# Side-chain changes in a nanobody designed against a ribonuclease P protein

The target was the ribonuclease P protein component from a Saprospiraceae bacterium.

Target sequence: MADVSHRHKFPATLRLKSKKQIASLFTNKVSVFNHPLLLKYNIEPIDGLPQVAFSVSKKLFKSAVIRNHIKRKMLESYRLEWRDHLIDIGPQKLVVMWIYIGKTDLDYCEIRSGMVKAMKELNRRVLDFEPKKL

Starting nanobody (VHH), numbered sequentially along the chain: QVQLVESGGGLVQPGGSLRLSCAASGFTIRTYVMGWYRQAPGKQRELVARFLSPRLTKYADSVKGRFTISGDNAKNTVYLQMNSLKPEDTAVYYCNARPPLLREDENPEEYWGQGTQVTVSS

Predicted complex (target, then binder):
């Protein structure tokens, strides 16, 4: 049986750092909203584990301490939940960005719940979407 | 050149079982959403099942619990196991492949097989 602590490790290779791939998330018009989070996503045509970035608005939260606190809650939520709830698209790499759009610094549990609900909605969209041609 | 070839259709009595196969060539099924659709005479084509991975499948309500879609990446083949067949399941069954859709305005290239007839009759 795999060690539970290993499945929750979060190595640097899971962080989305490519400026090109981050920029592509904003040219893609699709997103999933589940308060307090906005999830932007794209698929890259190369095999790999999902990569993730986090953003908290400087416009809404002037204090870097508060922004970093929110980011840590988002990161911890993602670290614990992604293997169980984020879509596995086989030989393609999913790239995601979590954007905090809440107006206040919400509880960890609320952030974590919103994240899981957004992941489930992403899964539903990818599998359910019908091409418009018949 | 992309090709989907269905097999395994036939005539079966109500309550019987059939296994449909869809052999793919020209692409790797791992990178596609694979599906089975069916069309009865005078009816519109309808979704039966979709497969992206063992953890990501979808079934029409009318077939849940009776049909199972699966994939074999080594054989590049998707299967539809059909149990407890009913006369209402009589149709031409088509294999379909499309890339995962992430945007509503995408118009992805889809591929279709020629179909295999399934007839459920006493």

All structures and effects are computational: a prediction, not an assay, decided each outcome.

1. The affinity of the T57D+P100L variant was estimated to be lower than that of the starting design, which remained the working design. Thr57 in the binder's CDR2 had only grazed target Leu127, and Pro100 in CDR3 had lain at the edge of target Gln92 and Val126. The variant could not be placed on the target with confidence. A charge near leucine or the loss of proline's rigidity may have been responsible, but the two were not separated.

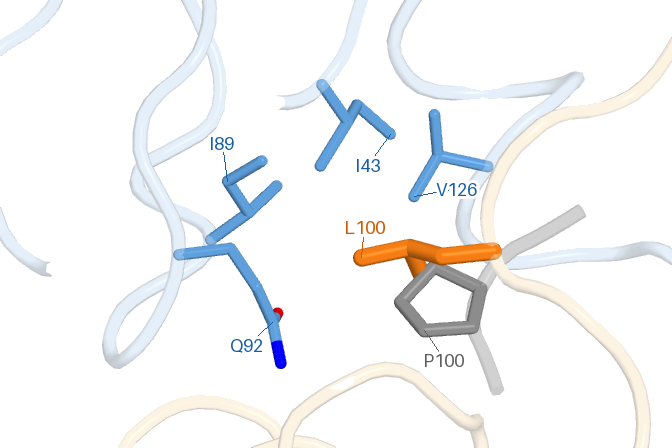
P100L near target Ile43, Ile89, Gln92 and Val126, with the old side chain gray, the new one orange and target residues blue. Only one of the repeated predictions is pictured each time, with dashes for its possible hydrogen bonds; the text follows the consensus of the predictions, so the two can differ.

2. L52S was a predicted loss for binding and was dropped. Leu52 in CDR2 had made only slight contact with target Ile87, Asp88 and Val126, yet serine left no reliable model of the complex. Leucine may have covered this largely hydrophobic patch or supported its own loop in a way that a small polar residue could not.

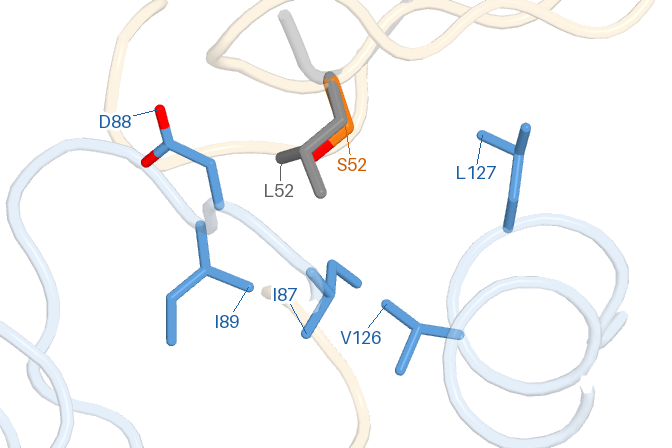
L52S, laid onto the earlier design's pose, near target Ile87, Asp88 and Val126.

3. In a word, the prediction for T31S+L101P was better, and the variant became the working design. In CDR1, Thr31 had rested on target Pro91, whereas Ser31 formed a backbone-to-backbone hydrogen bond with Gly90. In CDR3, Leu101 had lain against target Phe129 and Pro131, whereas Pro101 lay against Val126 and Phe129. Binder Thr28, Arg50 and Leu56 also gained contacts. Proline may have stiffened the loop while keeping a nonpolar face, although neither change could be credited alone.

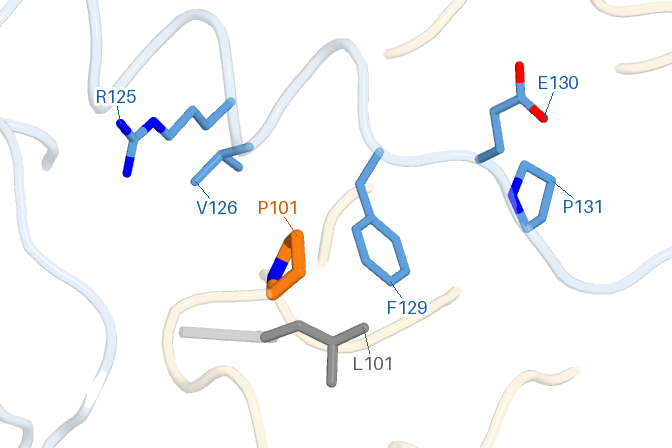
L101P near target Val126, Phe129 and Pro131.

4. The binder was changed by L56F, and modelled binding was impaired, so leucine stayed. Leu56 in CDR2 had packed against target Asn123 and Leu127. Phenylalanine kept Asn123 and reached His85, Leu86 and Ile87, but left Leu127. Binder Thr28 and Arg98 also lost their packing on target Pro91 and Pro131, respectively, suggesting that the larger ring disturbed the fit elsewhere.

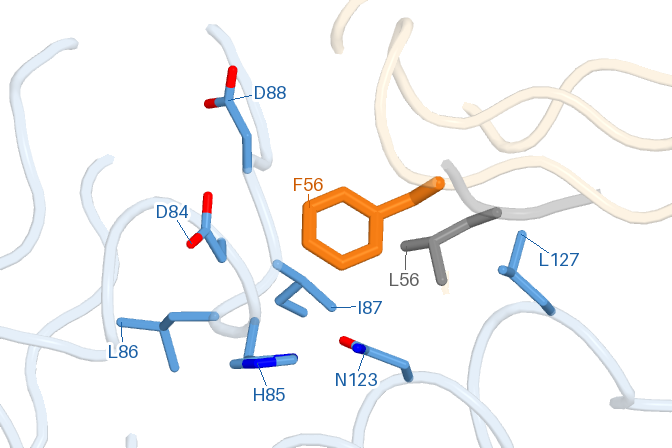
L56F near target His85, Leu86, Ile87, Asn123 and Leu127.

5. With R30V, the target was expected to be held more weakly, and the change was not kept. Arg30 in CDR1 had lain against target Gly90. Valine met Pro91 instead, while binder Thr28 lost its contact with that proline and Leu102 lost backbone hydrogen bonds to target Asn28 and Tyr41. The short, branched side chain may have shifted how the loops sat.

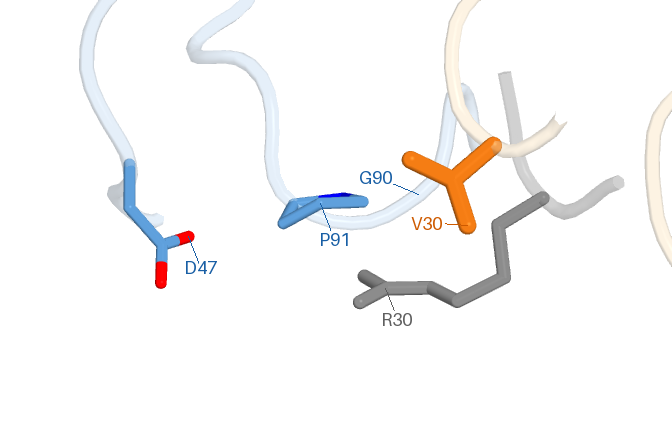
R30V near target Asp47, Gly90 and Pro91.

6. The S31H variant's affinity was estimated to be below that of the working design, and serine was retained. The backbone of Ser31 had bonded to that of target Gly90. Histidine also hydrogen-bonded to the Gly90 backbone and packed against Gly90 and Pro91, but binder Thr28, Arg30 and Leu56 each lost a contact. Its ring probably crowded its CDR1 neighbors off this turn of the target.

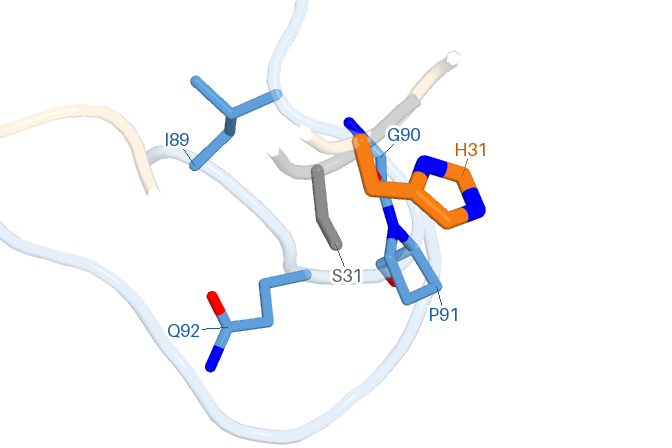
S31H near target Gly90, Pro91 and Gln92.

7. E104D was a computed gain for binding and was carried forward. Glu104 in CDR3 had rested on target Val30. Aspartate packed against Lys29 and hydrogen-bonded to its backbone, while its own backbone bonded to target Asn28. Binder Leu102 gave up its backbone bond to target Tyr41. Shortening the side chain by one carbon, with the charge unchanged, apparently let CDR3 settle against this target loop.

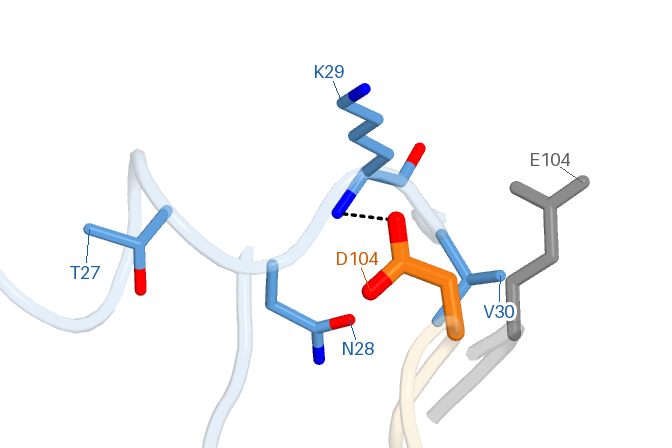
E104D near target Asn28, Lys29 and Val30.

8. The one-word forecast for R98Q was better, and it entered the working design. Arg98 in CDR3 had hydrogen-bonded to the backbone of target Phe129 and Glu130 and packed against Phe129 and Pro131. Glutamine kept only the Glu130 bond and the Pro131 contact, and binder Arg50 lost its salt bridge to Glu130. The contacts did not explain the gain, though a smaller, neutral residue may have been easier to accommodate near target Lys132.

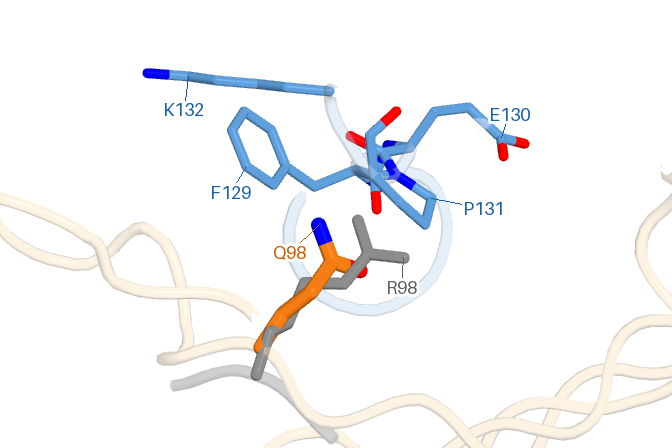
R98Q near target Phe129, Glu130, Pro131 and Lys132.

9. E110Q was introduced, and what followed for predicted binding was impairment, so it was set aside. Glu110 in CDR3 had packed against target Pro131 and hydrogen-bonded to the backbone of Lys132 and Lys133. Glutamine lost the Lys133 bond. Binder Asn107 gained a bond to Lys132 and Gln98 a contact with Phe129, but Gln98 lost its bond to Glu130 and framework Tyr37 left target Leu134. A carboxylate probably suited the backbone NH groups and positive charge of this tail better than an amide did.

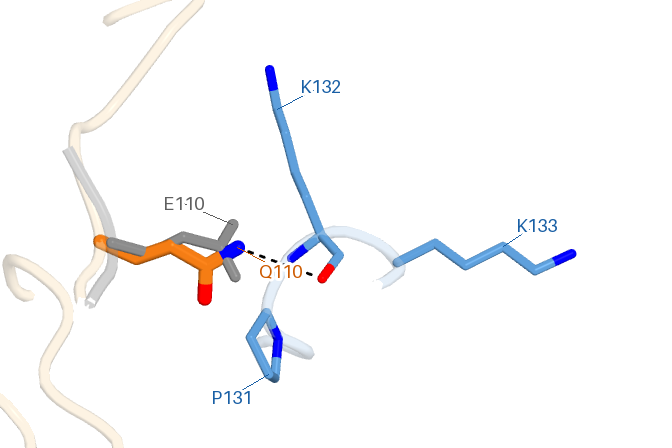
E110Q near target Pro131, Lys132 and Lys133.

10. Had D104Q been adopted, the target would have been held far more weakly, according to the prediction. Glutamine gave up the backbone bond to target Asn28 and the packing on Lys29, returning to Val30 as glutamate had done. Binder Arg30 gained a salt bridge to target Asp88 but lost the backbone bond it had by then formed with Gly90, and Lys58 and Arg103 each lost a contact. Both longer residues tried here fared worse than aspartate, pointing to length, with the missing charge perhaps adding to the cost.

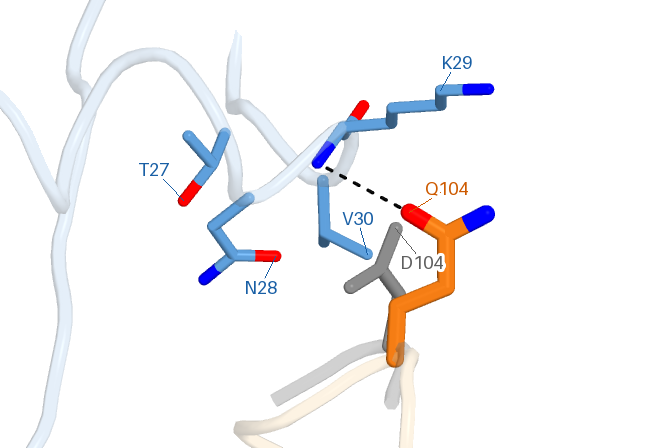
D104Q near target Asn28, Lys29 and Val30.

11. The P99E variant's affinity was estimated to be close to that of the working design, which stayed as it was. Neither proline nor glutamate at this CDR3 position touched the target consistently, which probably explained the tolerance. Binder Ser31 regained its bond to target Gly90, and Gln98 and Pro108 met Phe129, without net benefit.

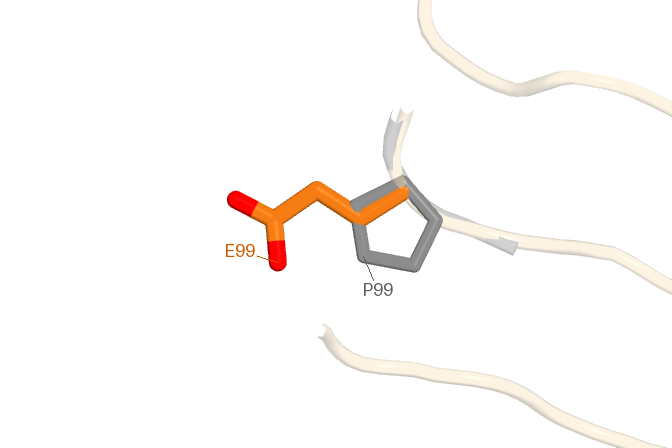
P99E, with no target residue close enough to be drawn.

12. R30W was a large predicted loss for binding and was rejected. Arg30 had lain against target Gly90, with their backbones hydrogen-bonded. With tryptophan, no dependable binding arrangement emerged. Since valine had also fared worse, this site appeared to prefer a flexible, charged side chain to a hydrophobic one, whether compact or bulky.

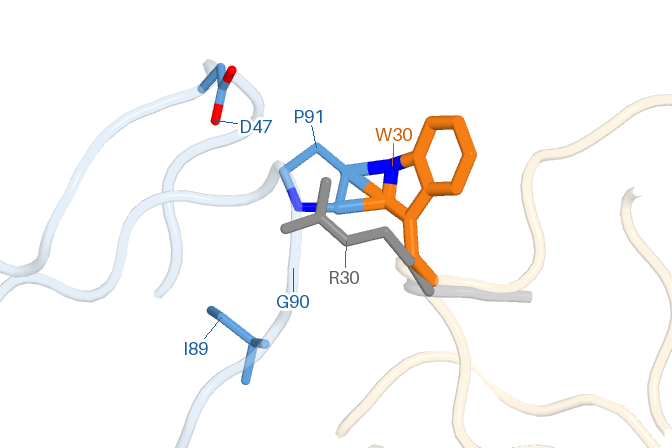
R30W near target Asp47, Ile89, Gly90 and Pro91.

13. Summed up in a word, the computed result of P99E+E110Q was worse, and neither change was kept. Position 99 again had no steady contact. Gln110 stayed on target Pro131 but lost the backbone bonds to both Lys132 and Lys133. Binder Gln98 lost its bond to target Glu130 and Lys58 its packing on Leu127, although Gln98 and Pro108 gained Phe129. Steps 9 and 11 made E110Q the likely cause.

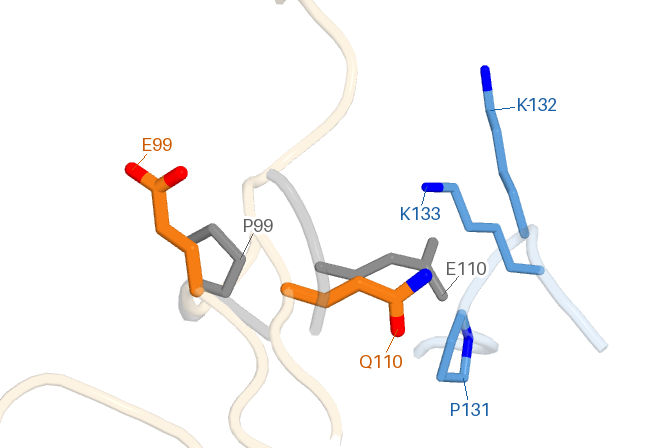
E110Q with P99E, and target Pro131, Lys132 and Lys133.

14. The binder was changed by E109K+E110Q. Modelled binding was impaired, and both glutamates were retained. Position 109 in CDR3 had no consistent target contact as either glutamate or lysine. Much as in step 9, Gln110 lost the bond to target Lys133, Gln98 the bond to Glu130 and Tyr37 the contact with Leu134. Binder Arg55 also left target His85. E110Q could account for the decline, so the effect of lysine remained unknown.

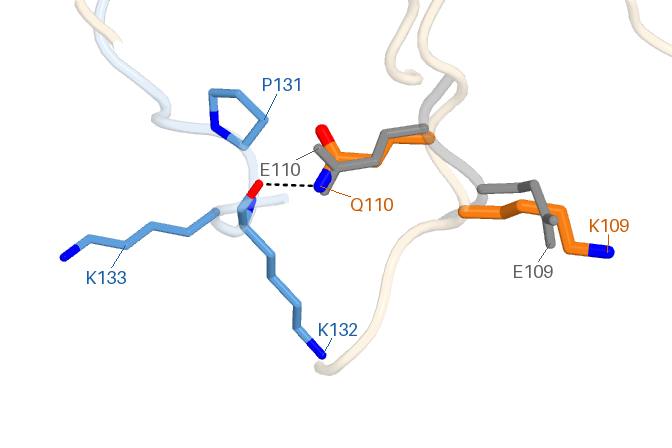
E110Q with E109K, and target Pro131, Lys132 and Lys133.

15. With R50Y+R55E, the target was expected to be held far more weakly, and the pair was discarded. In CDR2, Arg50 had hydrogen-bonded to the backbone of target Leu127 and Phe129 and packed against Leu127. Arg55 had bonded to the backbone of Asp84 and Leu86 and lain against Asp84 and His85. The variant had no trustworthy placement. Arginine can donate hydrogen bonds to several carbonyls at once, which neither replacement can do, and glutamate may also have been repelled by Asp84. The two effects were not isolated.

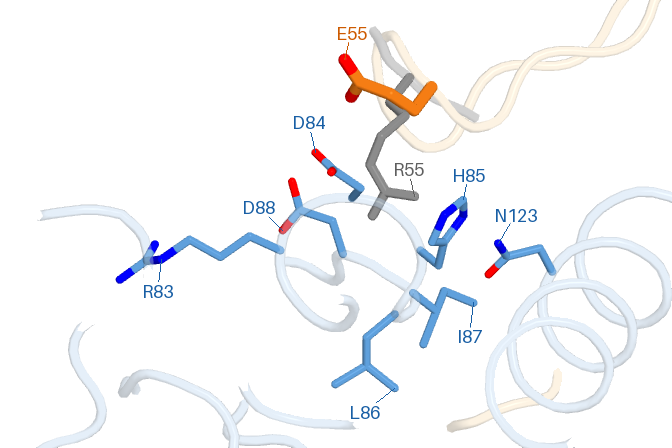
R55E, laid onto the earlier design's pose, near target Asp84, His85 and Leu86.

The best design was the one reached at step 8, carrying T31S+R98Q+L101P+E104D. Its interface was modelled with confidence, and it was predicted to bind far better than the starting design.

Final sequence: QVQLVESGGGLVQPGGSLRLSCAASGFTIRSYVMGWYRQAPGKQRELVARFLSPRLTKYADSVKGRFTISGDNAKNTVYLQMNSLKPEDTAVYYCNAQPPPLRDDENPEEYWGQGTQVTVSS

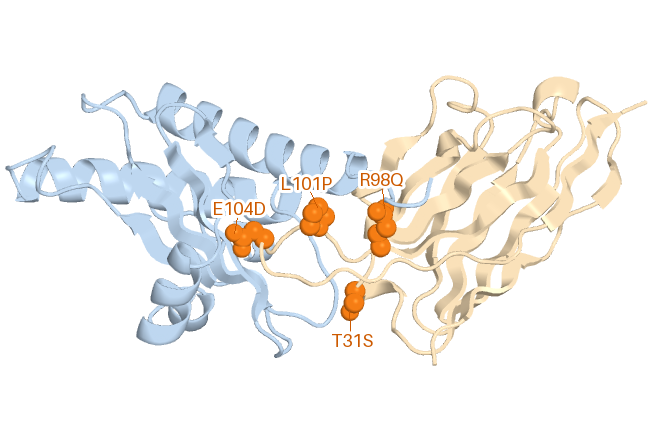
The whole final complex, with the target pale blue, the binder pale orange and side chains that differ from the start as orange spheres.

The predictions favored a binder that combined hydrogen bonds to the target's exposed backbone with closely fitted nonpolar packing. Along the target's tail, from Glu130 to Leu134, they favored glutamine at binder position 98 and an acid at 110, with framework Tyr37, Arg45 and Trp112 adding packing. At target Asn28 and Lys29, they favored a short acid at 104. Around target Ile87 and Leu127, leucines at 52 and 56 were preferred, flanked by Arg50 and Arg55 bonding to backbone and by Lys58 pairing with Asp128. The turn at target Gly90 suited arginine at 30 and a small residue at 31.

Binder Pro101 covered target Val126 and Phe129, though it was only tested together with Ser31. Leu102, against target Tyr41, Ile43, Ile89 and Leu122, and Arg103, bonded to Asn42 and Ile43, also carried the interface but were never varied. The predictions argued against larger rings at 30, 31 or 56, valine at 30, serine at 52, a longer side chain at 104, neutralizing 110, and the pairs T57D+P100L and R50Y+R55E.